A minibinder for a bacterial DUF669 domain-containing protein

The surface covered by the binder consisted of several strands of a bacterial DUF669 domain-containing protein, an adjoining helix and the loops around them. It mixed exposed hydrophobic side chains with polar and charged ones. The binder, a 64-residue helical protein, met it mainly through its second and third helices.

Target sequence: MDLEQYGGLEVSQEDEQIAPGKYVMQYLEETEIRNDSGWIGCRMTFQIQGPKHQGRLVSGLFTVANPNSPKSVEIGKTELSALASSCGLTELKNTEQLKGIRFNGVVKINDNGYAELDPAYGKNFSRCEQGESILPKEEVAEPKPIEVDPLDSEEIPF

Starting binder sequence: SRELARRKKARFRELAGPDSADLQGMAKAFDDVVDQAPGDEEKVIDLFDSFQRQLEALIKAENQ

Here is the predicted structure of the unmutated complex.
């Protein structure tokens, strides 16, 4: 019997869709997107660390400015705040602070059949417990005590 | 494909409807961003999916 005809025991690679569920992820990069109406979006790319689909990418778009929809900004900032908290940060002044930190995120399948990040208003971000169980990593104190610059990121000229 | 991207854009505007300023604000943001990326259909589809999630979150928030 050709096991490939029954989905084989997938060596998850190129075309296997990411199953919905909870994954350990880490932030990789972002792209700022903006338009002429004053909307600014932060499109973040995350890499799945496991338990399955290690190395696969998912993205999320967060509205950080929109004069025509204050509620969309509230949602975007709430989700980014929850992401930062899931990474152990008390404040997010620069997205570089997210690099190298694992967190739990949730993936869902959208109406078009693609896997996408599902922040659920921030409810689907949580601290990654796997890293804490490996070794006492407390000797790696918070990478930096809060080195808070008076952040002026709200001054972004659209 | 390019035609798929155009259909998704039209569906997004139709879903936003006229009844909410926040939904209209996001529909405008989507339209303006898509217009800045002509000929890149994969990018338009990716943007549609991203904006659709935000639109759904806004609808849920307004129903609460």
């Amino acid at each position: 019997m050709d096991l490939e005809q029954y989905g084989g025991l997938e060596v998850s690679q190129e075309d296997e869709q990411i199953a919905p569920g909870k994954y350990v992820m880490q932030y990789l990069e972002e792209t700022e997107i903006r338009n002429d109406s004053g909307w600014i979006g932060c499109r973040m790319t995350f890499q799945i660390q496991g338990p399955k689909h290690q190395g696969r990418l998912v993205s999320g778009l967060f509205t950080v400015a929109n004069p025509n929809s204050p509620k969309s900004v509230e949602i975007g900032k709430t989700e980014l705040s929850a992401l930062a908290s899931s990474c152990g940060l008390t404040e997010l002044k620069n997205t570089e602070q997210l690099k190298g930190i694992r967190f739990n995120g949730v993936v869902k399948i959208n109406d078009n059949g693609y896997a996408e990040l599902d922040p659920a208003y921030g409810k689907n971000f949580s601290r990654c417990e796997q890293g804490e169980s490996i070794l006492p990593k407390e000797e790696v104190a918070e990478p930096k005590p809060i080195e808070v610059d008076p952040l002026d990121s709200e001054e972004i000229p659209f | 494909s390019r035609e798929l991207a155009r259909r998704k854009k039209a569906r997004f505007r139709e879903l936003a409807g006229p009844d909410s300023a926040d939904l209209q604000g996001m529909a405008k943001a989507f339209d303006d961003v898509v217009d800045q990326a002509p000929g890149d259909e994969e990018k338009v589809i990716d943007l549609f999916d991203s904006f659709q999630r935000q639109l759904e979150a806004l609808i849920k928030a307004e129903n609460q």

Nothing was measured in the laboratory: the structures were predicted, and each effect was judged by computation. Every variant was compared with the reference, meaning the best design up to that point, initially the starting binder.

Arginine in place of Ala29, in the binder's second helix, weakened the modelled interaction. The alanine had rested against target Trp39, with its backbone hydrogen-bonded to target Asn35. The variant could not be placed reliably on the target, which suggested that a long, charged side chain did not fit where a methyl group had been.

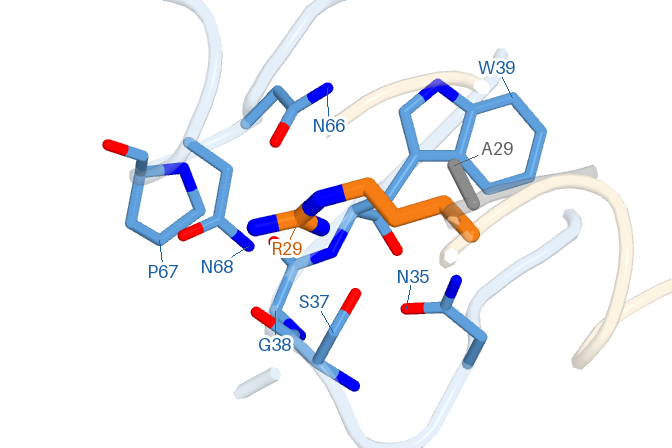
Arginine in place of Ala29, laid onto the earlier design's pose near target Asn35 and Trp39, with the old side chain gray, the new one orange and target residues blue. In every panel, a dashed line is a polar contact in that particular model; the text follows the consensus of the predictions, so the two can differ.

Alanine in place of Gln54, in the third helix, also gave a weaker modelled interaction. The glutamine had lain against target Leu61 and hydrogen-bonded to target Thr63. No dependable binding arrangement emerged with alanine, probably because it had neither the reach nor the polar tip to do the same.

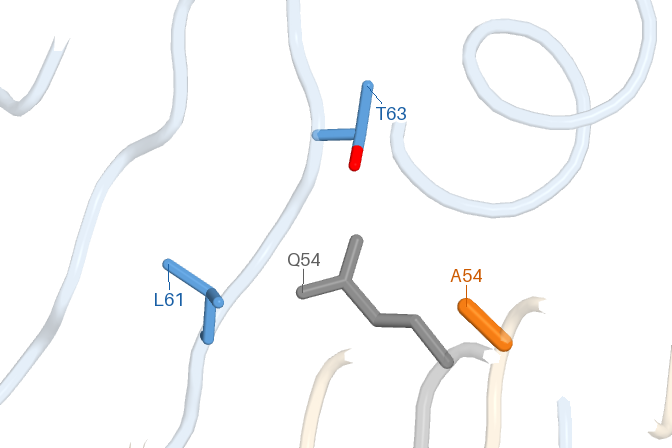
Alanine in place of Gln54, with target Leu61 and Thr63.

With asparagine in place of Asp49, in the third helix, the modelled interaction became much stronger. The aspartate had touched target Asn110 and hydrogen-bonded to target Asn112. Asparagine kept both contacts and fitted more closely against Asn112, while binder Gln36 gained a hydrogen bond to the backbone of target Arg34. An amide can donate as well as accept hydrogen bonds, and losing a negative charge may have helped near target Asp111 and Glu116. This variant became the reference.

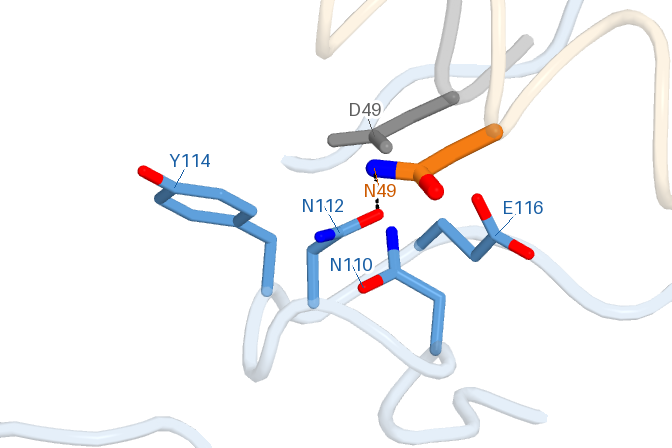
Asparagine in place of Asp49, with target Asn110, Asn112, Tyr114 and Glu116.

Valine in place of Phe51, in the third helix, made the modelled interaction much weaker. The phenyl ring had lain against target Trp39 and Leu61, an exposed hydrophobic patch. The variant's position on the target was uncertain, and the short, branched valine was probably unable to cover that patch.

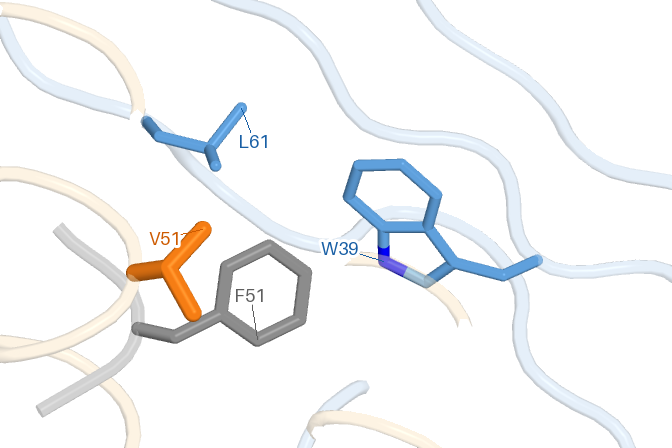
Valine in place of Phe51, with target Trp39 and Leu61.

Tyrosine in place of Asp22, in the second helix, weakened the modelled interaction sharply. The aspartate had nestled against target Ser69 and Lys71, hydrogen-bonding to the serine and to the lysine's backbone. A small carboxylate suits the start of a helix, as here on the target, where backbone NH groups lack partners. A bulky, neutral ring presumably could not fill that role, and no convincing complex was predicted.

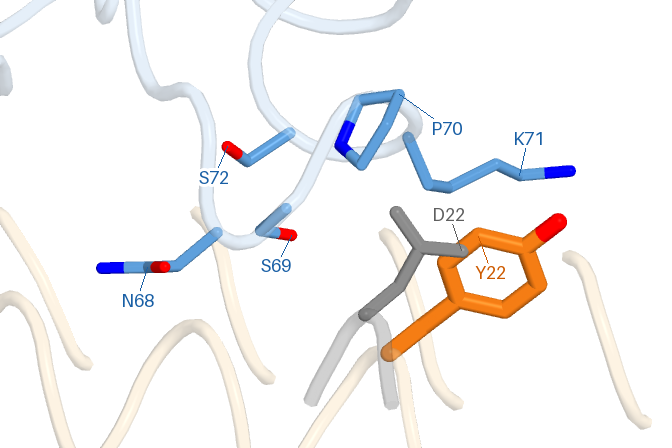
Tyrosine in place of Asp22, with target Ser69, Pro70, Lys71 and Ser72.

Histidine in place of Phe51 left the modelled interaction weaker. Like phenylalanine, it touched target Trp39 and Leu61, so the contacts alone did not explain the loss. A smaller, more polar ring may have been a poorer match for these hydrophobic partners.

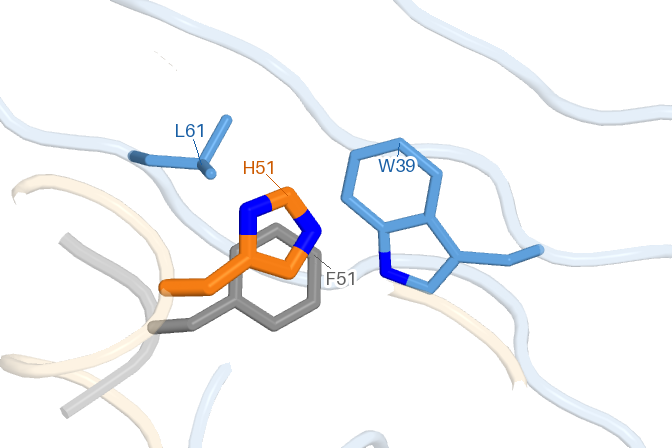
Histidine in place of Phe51, with target Trp39 and Leu61.

Serine in place of Gln54 caused a large weakening of the modelled interaction. In the reference, the glutamine hydrogen-bonded to both the side chain and the backbone of target Thr63, whereas serine bonded to the backbone of target Leu61. Binder Asn49 also let go of target Asn112 and hydrogen-bonded to Asn110 instead, and binder Asp32 lost its bond to target Ser37. Together with the alanine result, this suggested that position 54 needed length as well as polarity.

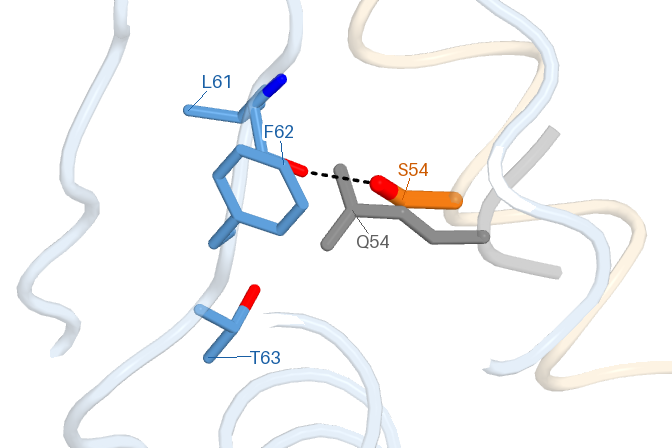
Serine in place of Gln54, with target Leu61, Phe62 and Thr63.

When asparagine stood in place of Phe48, in the third helix, the modelled interaction was far weaker. The phenylalanine had only grazed target Asn112, yet without it the binder found no well-defined position. So slight a contact did not account for the result, and the ring may instead have supported the binder's own fold.

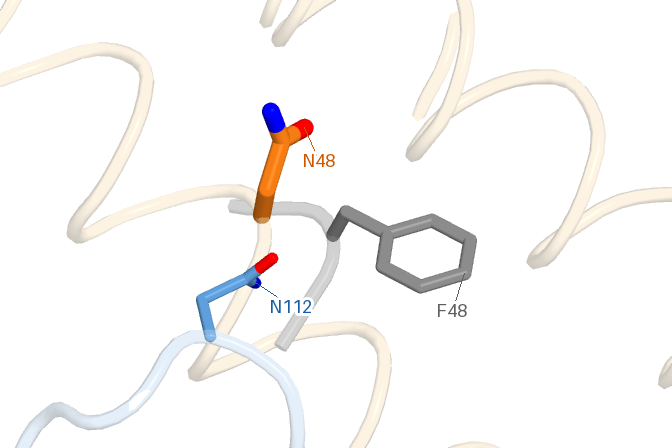
Asparagine in place of Phe48, with target Asn112.

Tyrosine in place of Phe51 greatly weakened the modelled interaction. It added only a hydroxyl to the ring that had covered target Trp39 and Leu61, but the predicted complex became unreliable. The site may have had no room, or no hydrogen-bonding partner, for that group.

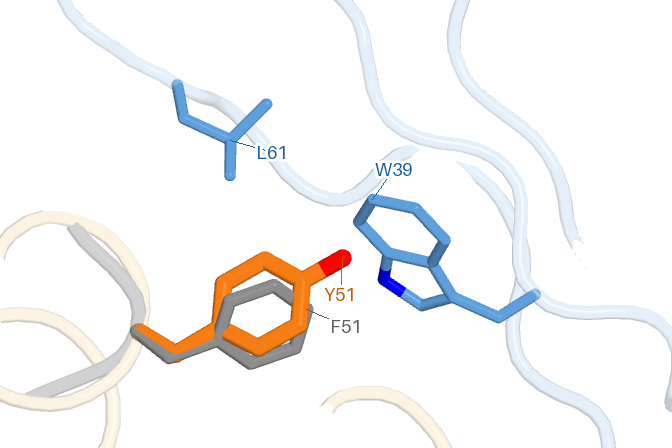
Tyrosine in place of Phe51, laid onto the earlier design's pose beside target Trp39 and Leu61.

Leucine in place of Phe51 likewise gave a much weaker modelled interaction. Although hydrophobic, it yielded no trustworthy arrangement against target Trp39 and Leu61. Taken together, the replacements here pointed to a need for a flat, nonpolar ring: valine and leucine lacked the shape, while histidine and tyrosine brought polarity.

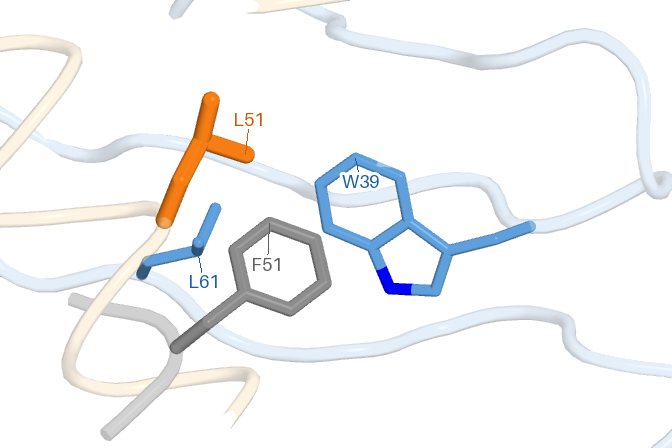
Leucine in place of Phe51, with target Trp39 and Leu61.

With valine in place of Gly25, in the second helix, the modelled interaction weakened steeply. The glycine's backbone had hydrogen-bonded to target Asn66, an approach probably eased by the absence of a side chain. The variant had no clear placement, consistent with valine holding the helix away from the target loop.

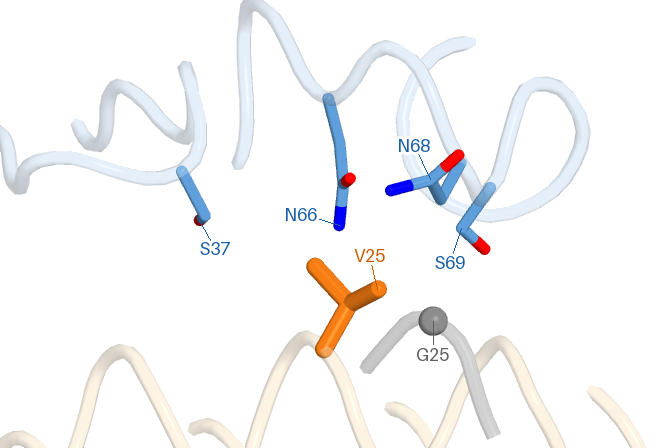
Valine in place of Gly25, with target Ser37, Asn66, Asn68 and Ser69.

Glutamate in place of Lys60, in the third helix, left the modelled interaction essentially unchanged. The lysine had merely brushed target Tyr121, and the glutamate made no persistent contact. The position seemed peripheral enough to tolerate a reversal of charge, and the reference kept its lysine.

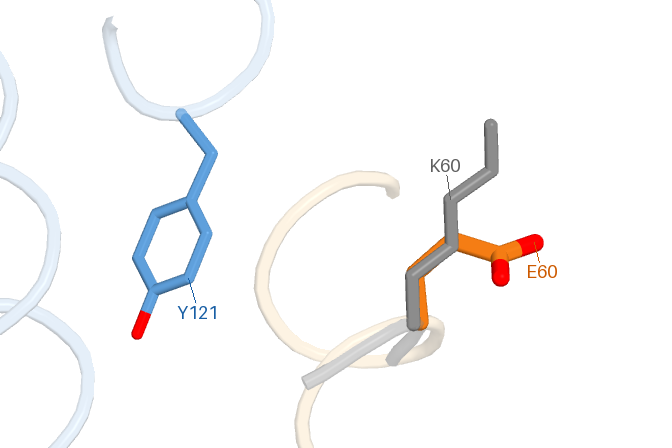
Glutamate in place of Lys60, with target Tyr121.

Serine in place of Arg53, in the third helix, made the modelled interaction weaker. The arginine had formed a salt bridge with target Glu79, hydrogen-bonded to the backbone of target Leu61 and leaned on target Pro119. Serine instead hydrogen-bonded to target Glu116, and the backbone of binder Ala61 gained a bond to target Tyr121. These apparently did not make up for a long, positively charged side chain.

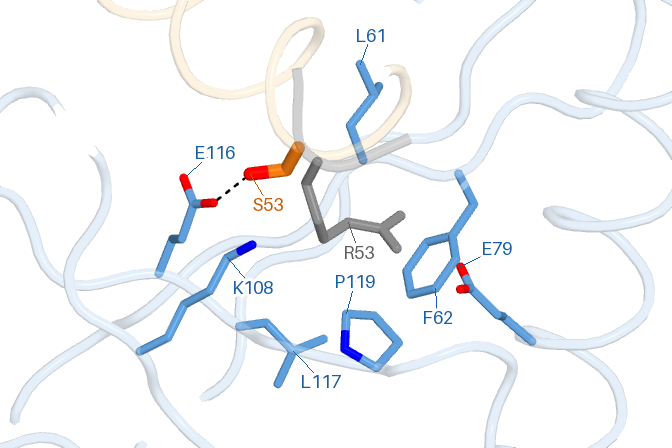
Serine in place of Arg53, with target Leu61, Glu79, Glu116 and Pro119.

Histidine in place of Arg53 weakened the modelled interaction considerably. It hydrogen-bonded to target Lys108 and touched Asp118 and Pro119, but the links to target Glu79 and Leu61 were gone. Binder Asn49 also loosened against target Asn112, and binder Gln54 lost its bond to the backbone of target Thr63. The shorter, largely neutral ring thus seemed both to miss arginine's partners and to disturb its neighbors.

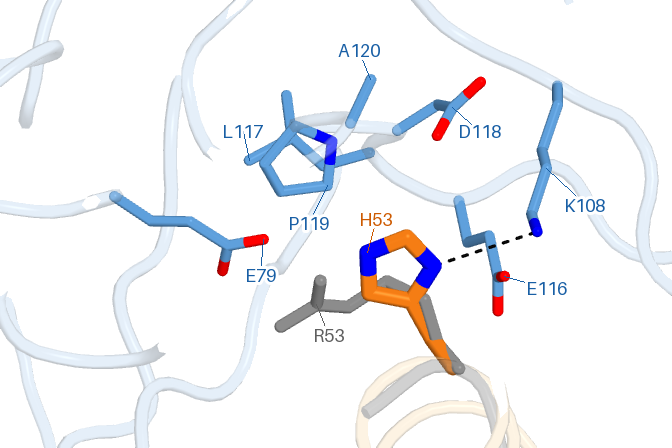
Histidine in place of Arg53, with target Glu79, Lys108, Asp118 and Pro119.

Leucine in place of Phe48 produced a far weaker modelled interaction. As with asparagine, the binder could not be positioned with any certainty, and losing a glancing contact with target Asn112 hardly explained it. Hydrophobic character alone was not enough, so the ring's size or shape may have mattered within the binder.

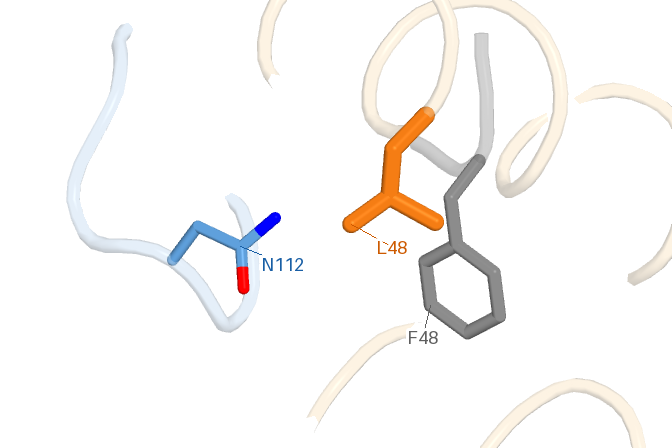
Leucine in place of Phe48, with target Asn112.

Phenylalanine in place of Met26, in the second helix, markedly weakened the modelled interaction. The methionine had rested against target Ser72, and the variant gave no credible complex. A slender, flexible chain could probably adapt to a space that a rigid ring could not.

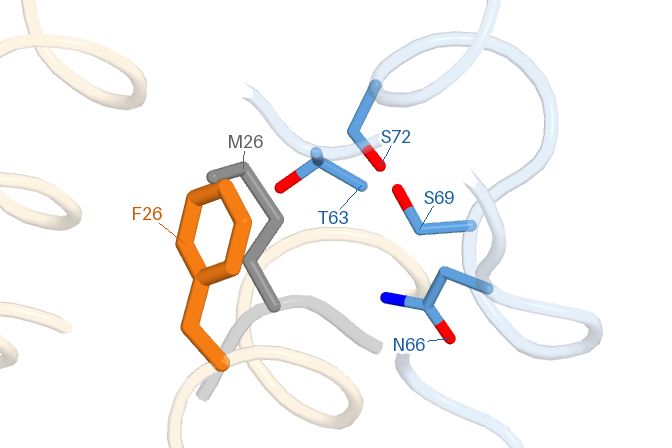
Phenylalanine in place of Met26, laid onto the earlier design's pose near target Thr63, Asn66, Ser69 and Ser72.

Isoleucine in place of Leu58, in the third helix, strengthened the modelled interaction. Both side chains lay against Lys71, Ser72 and Ile75 of the target helix, and the backbone of binder Ala61 now hydrogen-bonded to target Tyr121. That bond had also appeared with serine at position 53, so it did not guarantee a gain. Branching nearer the backbone may have given a better fit at the same size. The variant, which retained Asn49, became the reference.

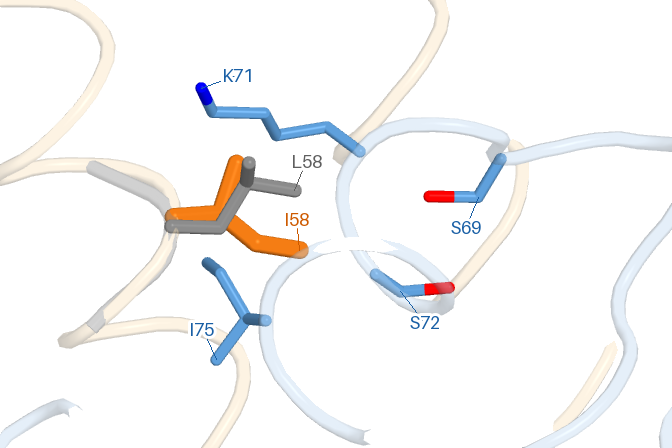
Isoleucine in place of Leu58, with target Ser69, Lys71, Ser72 and Ile75.

Isoleucine in place of Arg53 left the modelled interaction much weaker. It touched target Glu116 but reproduced none of arginine's contacts with target Glu79, Leu61 and Pro119. Binder Ser50 gained a hydrogen bond to target Arg43, and binder Gln54 settled against target Leu61, but binder Asp46 lost its salt bridge to Arg43. Every replacement at position 53 had given up the Glu79 salt bridge, suggesting that reach and positive charge both mattered.

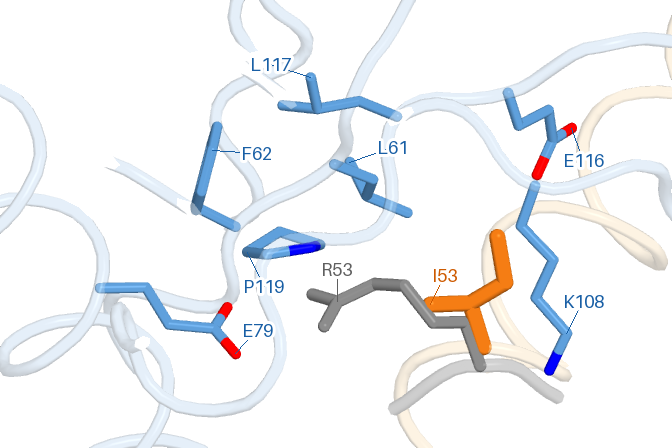
Isoleucine in place of Arg53, with target Leu61, Glu79, Glu116 and Pro119.

With glycine in place of Ser50, in the third helix, the modelled interaction grew stronger. The serine had pressed against target Leu61, which glycine only skimmed, and binder Met26 gained a contact with target Ser69. Glycine usually destabilizes a helix, but removing a polar side chain beside a hydrophobic residue may have let the binder settle better. This variant became the reference.

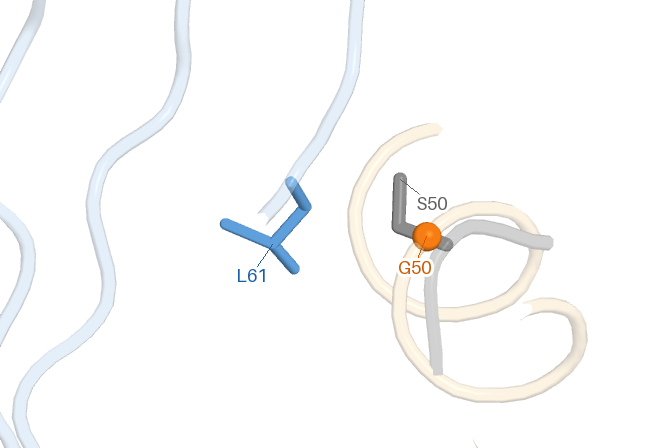
Glycine in place of Ser50, with target Leu61.

The best design overall therefore carried asparagine in place of Asp49, glycine in place of Ser50 and isoleucine in place of Leu58. Its complex was predicted with confidence, and its modelled interaction was much stronger than that of the starting binder.

Final binder sequence: SRELARRKKARFRELAGPDSADLQGMAKAFDDVVDQAPGDEEKVIDLFNGFQRQLEAIIKAENQ

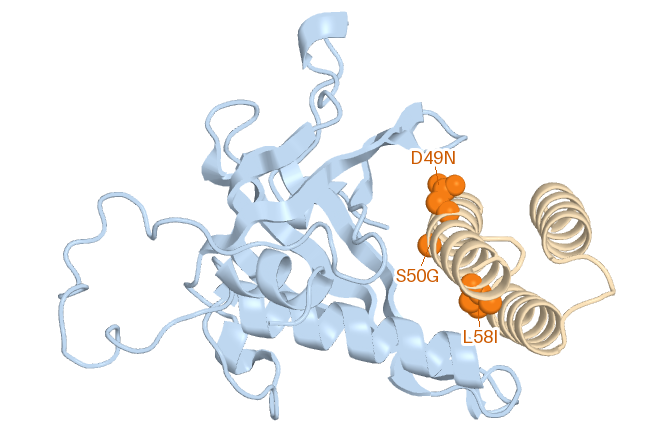
The whole final complex, with the target pale blue, the binder pale orange and the side chains that differ from the start as orange spheres.

The predictions favored a binder that covered target Trp39 and Leu61 with phenylalanine at position 51 and set isoleucine at 58 against the target helix. Around these they favored specific polar partners: aspartate at 22 for target Ser69 and the Lys71 backbone, neutral asparagine at 49 for target Asn110 and Asn112, arginine at 53 for target Glu79, and glutamine at 54 for target Thr63. Close approaches suited small residues, with glycine at 25 and 50 and alanine at 29. Flexible methionine was preferred at 26, and phenylalanine at 48 despite its slight contact, while position 60 accepted either charge.

The changes to avoid, according to the predictions, were added bulk at binder positions 22, 25, 26 and 29, shorter side chains at 53 and 54, and loss of the phenylalanine at 48 or 51, even to a close chemical relative.